The target is a GatB/YqeY domain-containing protein from Anaerolineales, or possibly one domain of it: MTIKEALDSALKESLKSGDEIRKTTVRMALAAIKQVEVDKRTKLDDDGVISVLQKEVKNRRETIEDAKKAGRPDMVAAVENEIAILELYLPKEMDQAELKAIIEKITSEVGASSLADMGRVMKLVMPQVQGRASGDTISRAVREILNK

The starting design is a 69-residue minibinder: SLLERKLKEIEKAKKNGEYEETYEKIREEYERAIKYAKRRGDKQAVMSLAVEMKYLLRRPYYEKILNSQ

The two are predicted to dock like this:
Amino acid sequence: MTIKEALDSALKESLKSGDEIRKTTVRMALAAIKQVEVDKRTKLDDDGVISVLQKEVKNRRETIEDAKKAGRPDMVAAVENEIAILELYLPKEMDQAELKAIIEKITSEVGASSLADMGRVMKLVMPQVQGRASGDTISRAVREILNK
Amino acid sequence: SLLERKLKEIEKAKKNGEYEETYEKIREEYERAIKYAKRRGDKQAVMSLAVEMKYLLRRPYYEKILNSQ
Repeated sequence: MTIKEALDSALKESLKSGDEIRKTTVRMALAAIKQVEVDKRTKLDDDGVISVLQKEVKNRRETIEDAKKAGRPDMVAAVENEIAILELYLPKEMDQAELKAIIEKITSEVGASSLADMGRVMKLVMPQVQGRASGDTISRAVREILNK
Repeated sequence: SLLERKLKEIEKAKKNGEYEETYEKIREEYERAIKYAKRRGDKQAVMSLAVEMKYLLRRPYYEKILNSQ
């Protein structure tokens, strides 16, 4: 199931439940996706949708900072709820310290000590961190530890 | 409150299909209020009104995009 299909499904569910914040947030996400698709004259895959949602989260974090400066905790809370909904559709980010600890444990257990072991280490690390770090983030961290 | 009244106006405009008119009316009203707050030197009001305007004007814009096809 694509992220766009998940957003469409979430919209339908929010209409049934009457969850106004979820409904409004999902509609804004779908509109942002549509705007990019119109601008590029193409349909976005999941990677493209993730990029749009990440921009929407970033814009909302800026609004939160403005609301804090304005002394508006009511608006901070409302926008934080919108971010929490958007983040349901984004990869969870793993703490770099947690990622490093997992990689070091695996490399120690299997006796990996050089870049020649990169493929073997990646095969063992990926299942433990899948969905919590990008492949690029993982491979960079593994390479760094192995190439010390 | 002003924010609550404007949210109600936006919902009414959605029902009546009056997005463009409502968007311009809200923006103009907030810009006037901000200008007045600036003349009084009320920095807190300026910031609060600016945040409210930004928050309100997202909804009519996104609804227009979804309805443009």

The site is mostly helical. One side, from the target's Glu20 to Gln35, sets Met28 and Ala31 among charged residues. The other, from Arg60 to Glu82, includes Ala70, Met75, Val79 and a loop bearing Arg72. The binder lays its third helix across both. All structures and binding effects here come from computation, not experiment.

## Ser48Asp + Tyr61Asn

The binder's Ser48 hydrogen-bonds to the target's Arg72, while Tyr61 grazes the target's Gln35. Predicted binding weakens relative to the starting design. Asp48 only brushes the target's Ala70 and Arg72, and Asn61 makes no lasting contact. The lost hydrogen bond may matter, but neither mutation is tested alone.

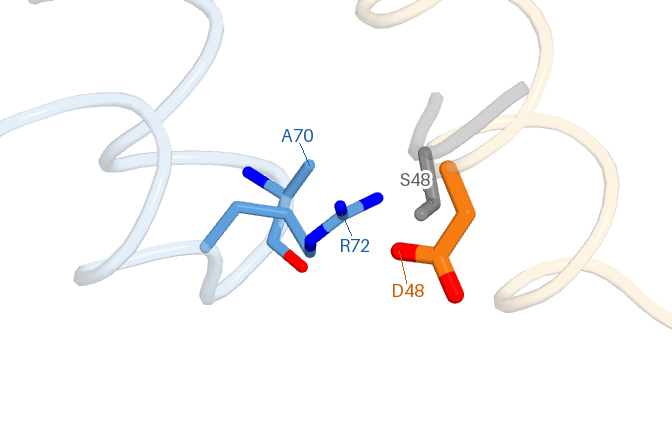
Ser48Asp near the target's Ala70 and Arg72, with the old side chain gray, the new one orange and target residues blue. Here and below, any dashes link polar atoms that lie close in one sampled model; a bond that most other predictions lack is treated as absent in the text.

## Tyr55Arg

The binder's Tyr55 rests against the target's Met75 and Val79. Predicted affinity after Tyr55Arg stands far below the starting design's. No reliable bound structure emerges. A charged, flexible arginine is probably a poor substitute for a ring on this greasy patch.

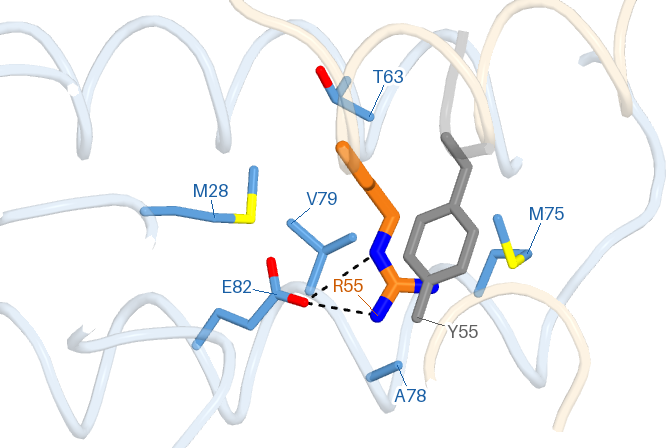
Tyr55Arg among the target's Met28, Met75, Val79 and Glu82.

## Ser68Asn

Ser68, in the binder's tail, just reaches the target's Lys34. The Ser68Asn variant should bind about as well as the starting design. Asn68 has no stable partner, and there was probably little to lose.

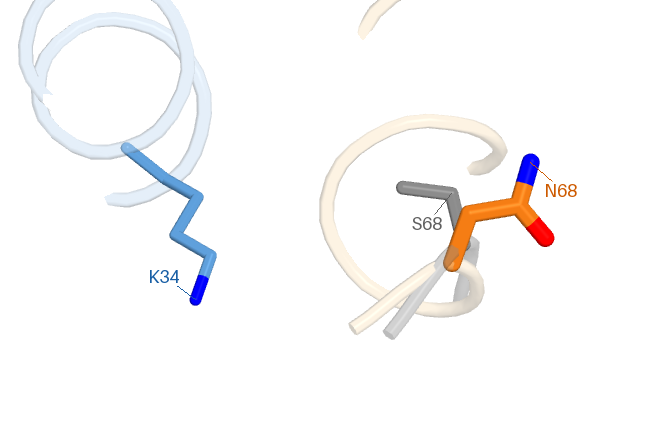
Ser68Asn beside the target's Lys34.

## Ile65Val

The binder's Ile65 sits against the target's Ala31, Lys34 and Gln35, with a backbone hydrogen bond to Lys34. With Ile65Val, the binder roughly matches the starting design in predicted binding. Val65 holds none of those contacts steadily, which suggests they contribute little.

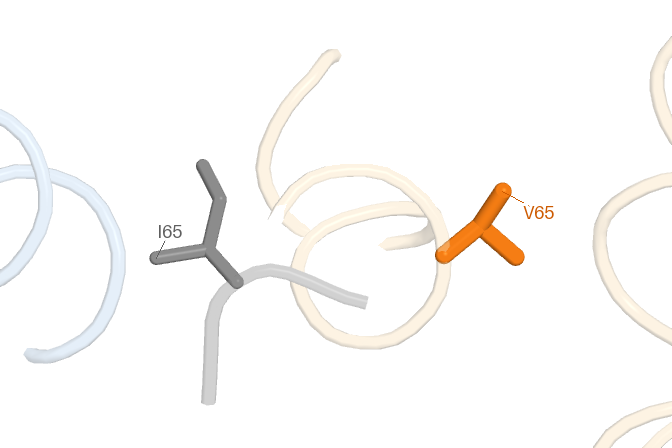
Ile65Val, with the old binder overlaid on the new pose.

## Val51Gly + Ser68Asn

The binder's Val51 nestles against the target's Asp66, Ala67 and Met75, and Ser68 skims the target's Lys34. Given both mutations, the model expects greatly diminished binding. It finds no dependable arrangement for the complex. Ser68Asn alone was neutral, which points to Val51Gly: glycine removes the packing side chain and may loosen the helix.

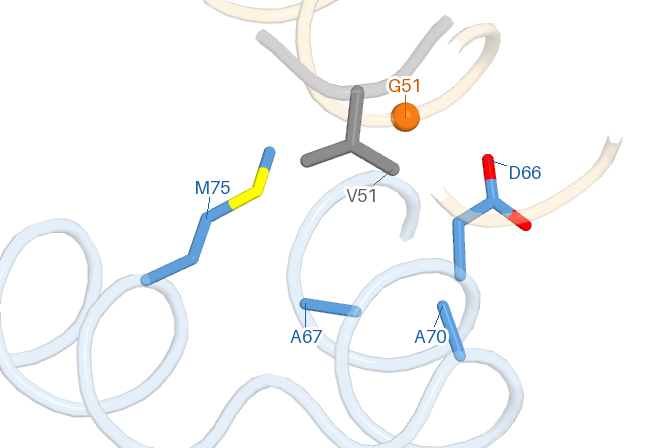
Val51Gly facing the target's Asp66, Ala67, Ala70 and Met75.

## Lys14Ala + Met47Leu

The binder's Lys14 lies near the target's similarly charged Arg27, and Met47 leans on the target's Lys69 and Ala70. The prediction for this pair is better binding, so both carry forward into the best design so far.

Ala14 has no steady contact, and Leu47 keeps methionine's partners. The binder's Glu11 gains a salt bridge to the target's Lys23, and Tyr62 reaches the target's Ala32. Less repulsion or leucine's strong helix preference could help, but the credit cannot be divided.

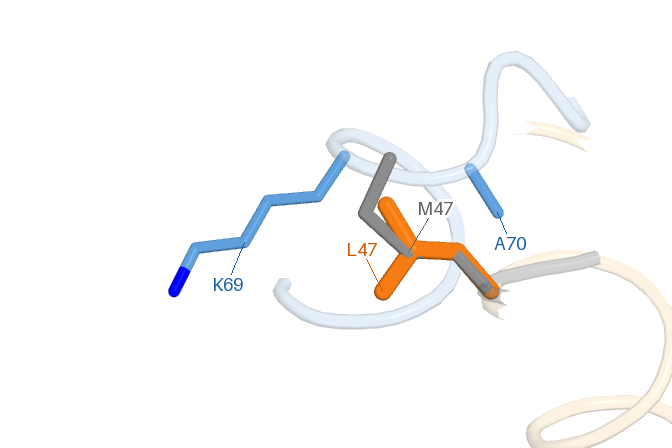
Met47Leu against the target's Lys69 and Ala70.

## Arg58Lys + Arg59Lys

The binder's Arg58 touches the target's Met28 and forms a salt bridge with Glu82, close to the positive Arg60. The binder's Arg59 rests on the target's Thr24. Predicted binding weakens sharply relative to the best design so far.

The binder shifts, leaving Lys58 without a steady partner and Lys59 near the target's Arg60. Lysine keeps the charge but lacks arginine's broad hydrogen-bonding tip, which may matter at either position.

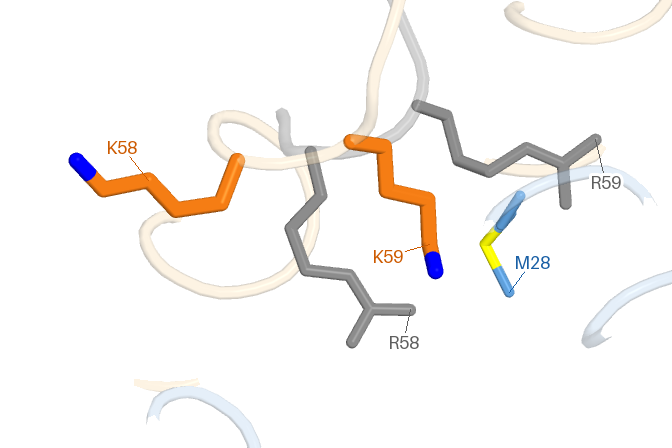
Arg58Lys + Arg59Lys near the target's Met28, with the old binder overlaid on the new pose.

## Tyr55Arg in the updated design

The binder's Tyr55 now hydrogen-bonds to the target's Glu82 as well as covering Met75 and Val79. Computed affinity after Tyr55Arg falls far below that of the best design so far. Again no trustworthy complex appears. Arginine could in principle pair with Glu82, but that apparently cannot replace the ring's packing.

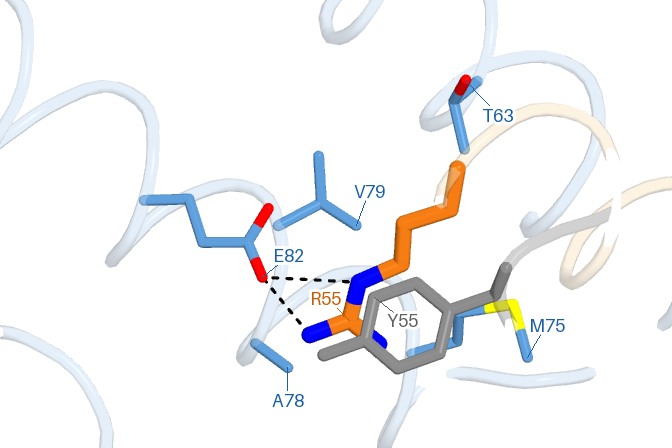
Tyr55Arg among the target's Met75, Ala78, Val79 and Glu82.

## Glu52Thr + Tyr61Phe

The binder's Glu52 lies along the target's Arg72 in a salt bridge, and Tyr61 hydrogen-bonds to the target's Gln35. This variant should bind less tightly than the best design so far.

Thr52 hydrogen-bonds to Arg72 and touches the target's Met75, while Phe61, lacking a hydroxyl, only grazes Gln35. The salt bridge from the binder's Lys54 to the target's Asp66 also goes. Either mutation could be responsible.

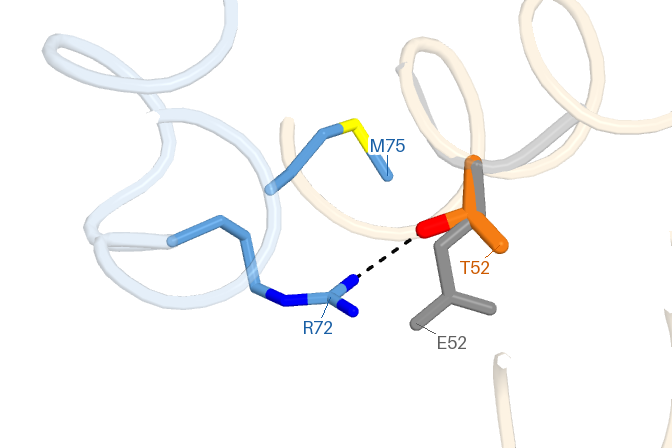
Glu52Thr beside the target's Arg72 and Met75.

## Glu52Val

Here the binder's Glu52, partner to the target's Arg72, changes alone. With Glu52Val, the binder is predicted to underperform the best design so far. Val52 meets the target's Met75, but the salt bridges from binder positions 52 and 54 both disappear. As with threonine, added nonpolar contact seems not to repay the lost charge.

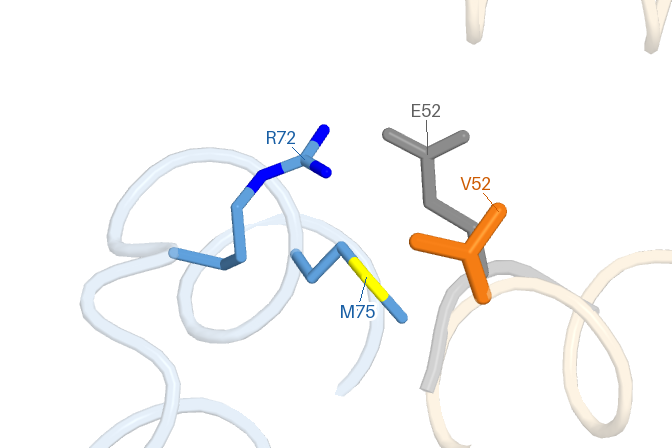
Glu52Val beside the target's Arg72 and Met75.

## Arg58Lys

The binder's Arg58 sits by the target's Met28, Arg60 and Glu82. Given Arg58Lys alone, the model expects essentially unaltered binding, and the mutation is not kept.

The binder repositions, with Lys58 touching the target's Asn59 and pairing with its Glu62. New contacts from the binder's first helix may offset the losses. This casts suspicion on Arg59Lys in the earlier pair.

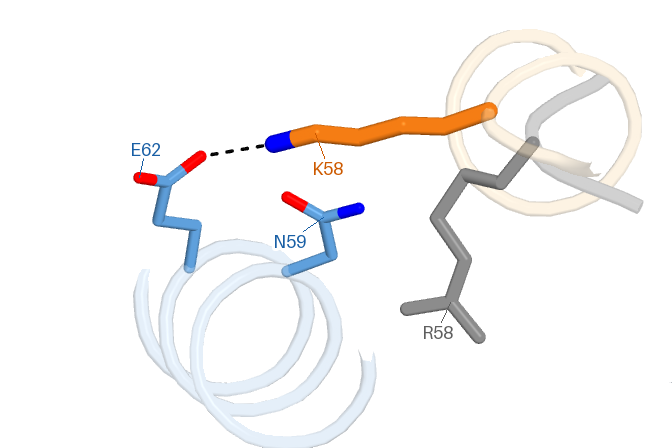
Arg58Lys near the target's Asn59 and Glu62, with the old binder overlaid on the new pose.

## Leu66Asp

The binder's Leu66 lies against the target's Arg27 and Ala31. For Leu66Asp, the prediction is worse binding. Asp66 finds no lasting partner despite the nearby arginine, and the binder's Tyr62 loses the target's Ala31 and Ala32. This spot seems to prefer nonpolar bulk to a short acid.

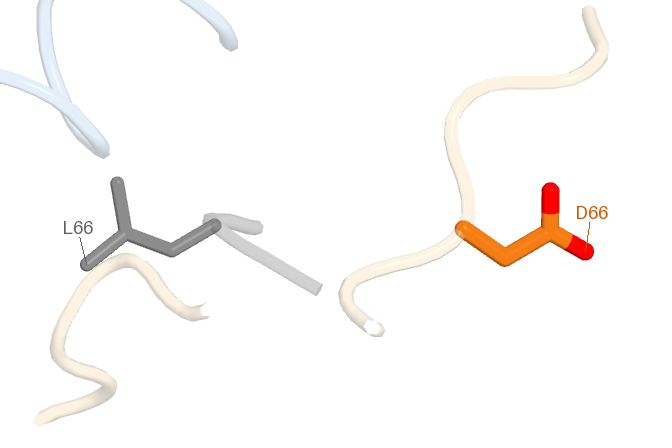
Leu66Asp, with the old binder overlaid on the new pose.

## Leu47Asn

The binder's Leu47 covers the target's Lys69 and Ala70. With Leu47Asn, predicted binding weakens relative to the best design so far. Asn47 keeps only Ala70, and the binder's Glu11 and Lys54 lose their salt bridges. Polar asparagine probably packs less well than leucine, and it is less suited to a helix.

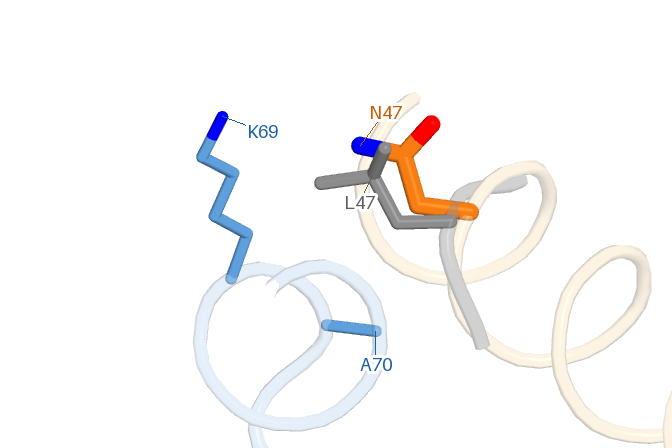
Leu47Asn by the target's Lys69 and Ala70.

## Arg58Tyr

The binder's Arg58 contacts the target's Met28 and Glu82, with the like charge of Arg60 nearby. Predicted affinity after Arg58Tyr stands above that of the best design so far, so it carries forward.

Tyr58 itself makes no steady contact. The binder's Tyr55 now packs against Glu82, and Arg59 leaves the target's Thr24 to take over Arg58's partners. Having one less positive charge near Arg60 may help, though the contacts do not fully explain the gain.

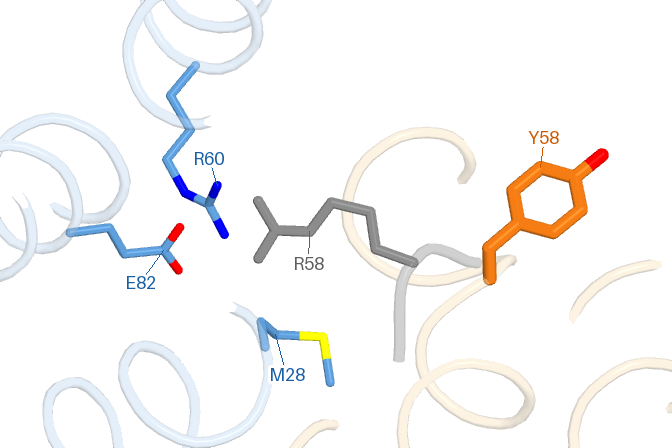
Arg58Tyr near the target's Met28, Arg60 and Glu82.

## Lys8Ala + Tyr62Lys

The binder's Lys8 touches the target's Glu20, and Tyr62 lies over the target's Met28 and Ala31. This variant should bind far less tightly than the best design so far.

Neither new residue holds a contact. The binder shifts, and its Glu63 and Leu66 both lose the target's Arg27. Replacing a ring with a charge on a nonpolar patch is a plausible cause, but Lys8Ala may contribute.

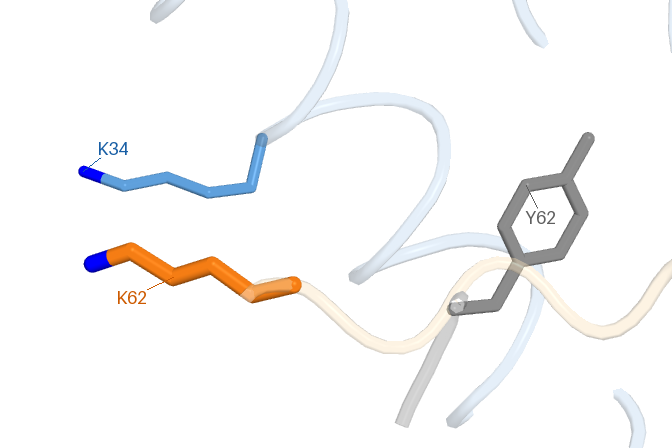
Tyr62Lys and the target's Lys34, with the old binder overlaid on the new pose.

## Leu49Tyr

The binder's Leu49 has no regular contact with the target. With Leu49Tyr, predicted binding about matches the best design so far, which stays unchanged. Tyr49 makes no steady contact either, probably explaining the tolerance.

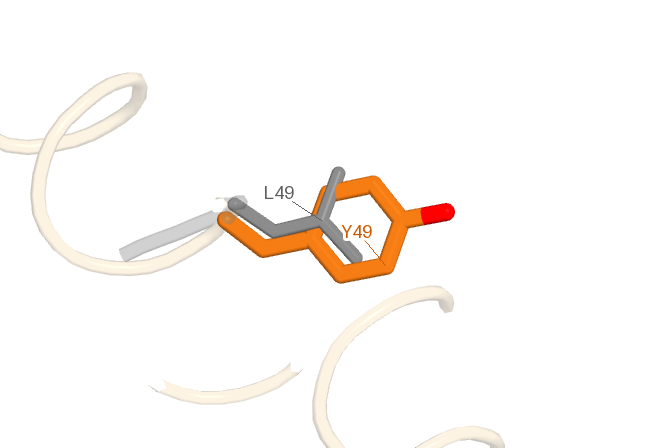
Leu49Tyr, with no target residue close enough to draw.

## Gln44Leu + Ile65Val

The binder's Gln44 touches the target's Ala70 and hydrogen-bonds to the backbone of Lys69 and Ala70. The binder's Ile65 meets the target's Ala31, Lys34 and Gln35. Given both mutations, the model expects much poorer binding.

Leu44 still touches Ala70, but its side chain cannot hydrogen-bond. Val65 keeps Lys34 and Gln35. Gln44Leu is the likelier cause, since Ile65Val was neutral alone, although in an earlier design.

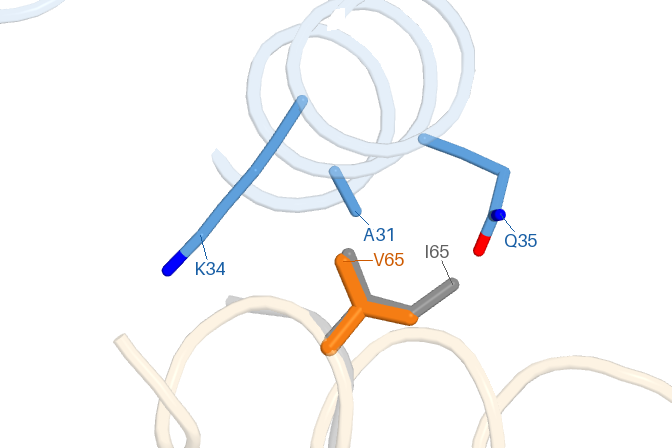
Ile65Val by the target's Ala31, Lys34 and Gln35.

## Arg59Lys

The binder's Arg59 now rests on the target's Met28 and forms the salt bridge to Glu82, near Arg60. For Arg59Lys, the prediction is far worse binding. Lys59 keeps no stable contact. As the earlier double lysine variant suggested, arginine's reach and flat tip seem to matter beyond its charge.

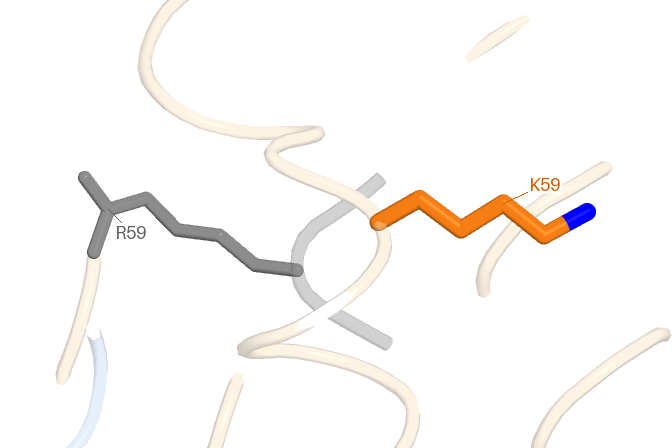
Arg59Lys, with the old binder overlaid on the new pose.

## The resulting design

The best design overall carries Lys14Ala + Met47Leu + Arg58Tyr and is predicted to bind far better than the start: SLLERKLKEIEKAAKNGEYEETYEKIREEYERAIKYAKRRGDKQAVLSLAVEMKYLLYRPYYEKILNSQ

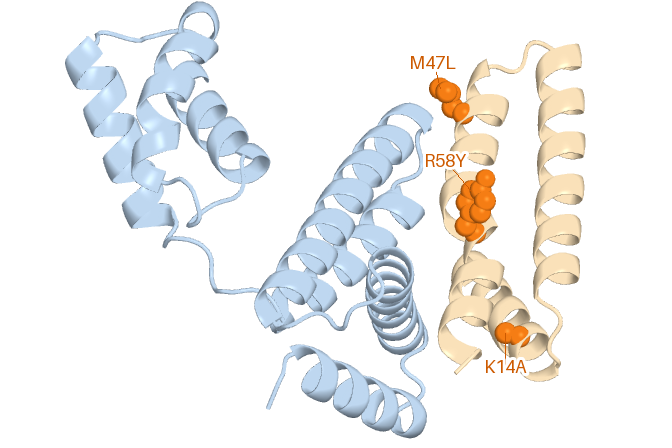
The final complex, with the target pale blue, the binder pale orange and the mutated side chains as orange spheres.

## What this target wants

The predictions favor a binder helix that covers both nonpolar patches. Binder positions 47, 51 and 55 suit leucine, valine and tyrosine against the target's Ala70, Met75 and Val79. Tyr62 and Leu66 cover the target's Met28 and Ala31, though the evidence for Tyr62 comes from a paired mutation.

Among polar contacts, the predictions favor the binder's Arg59 for the target's Glu82 and Glu52 for its Arg72. Less certainly, they favor the binder's Gln44 and Ser48 as hydrogen-bond partners, and no positive charge at position 14. Tyrosine is preferred at 58, while 49, 65 and 68 tolerate the substitutions tried.

The changes to avoid, by these predictions, are charged or polar residues at the packing positions, glycine at 51, loss of the acid at 52 and lysine at 59.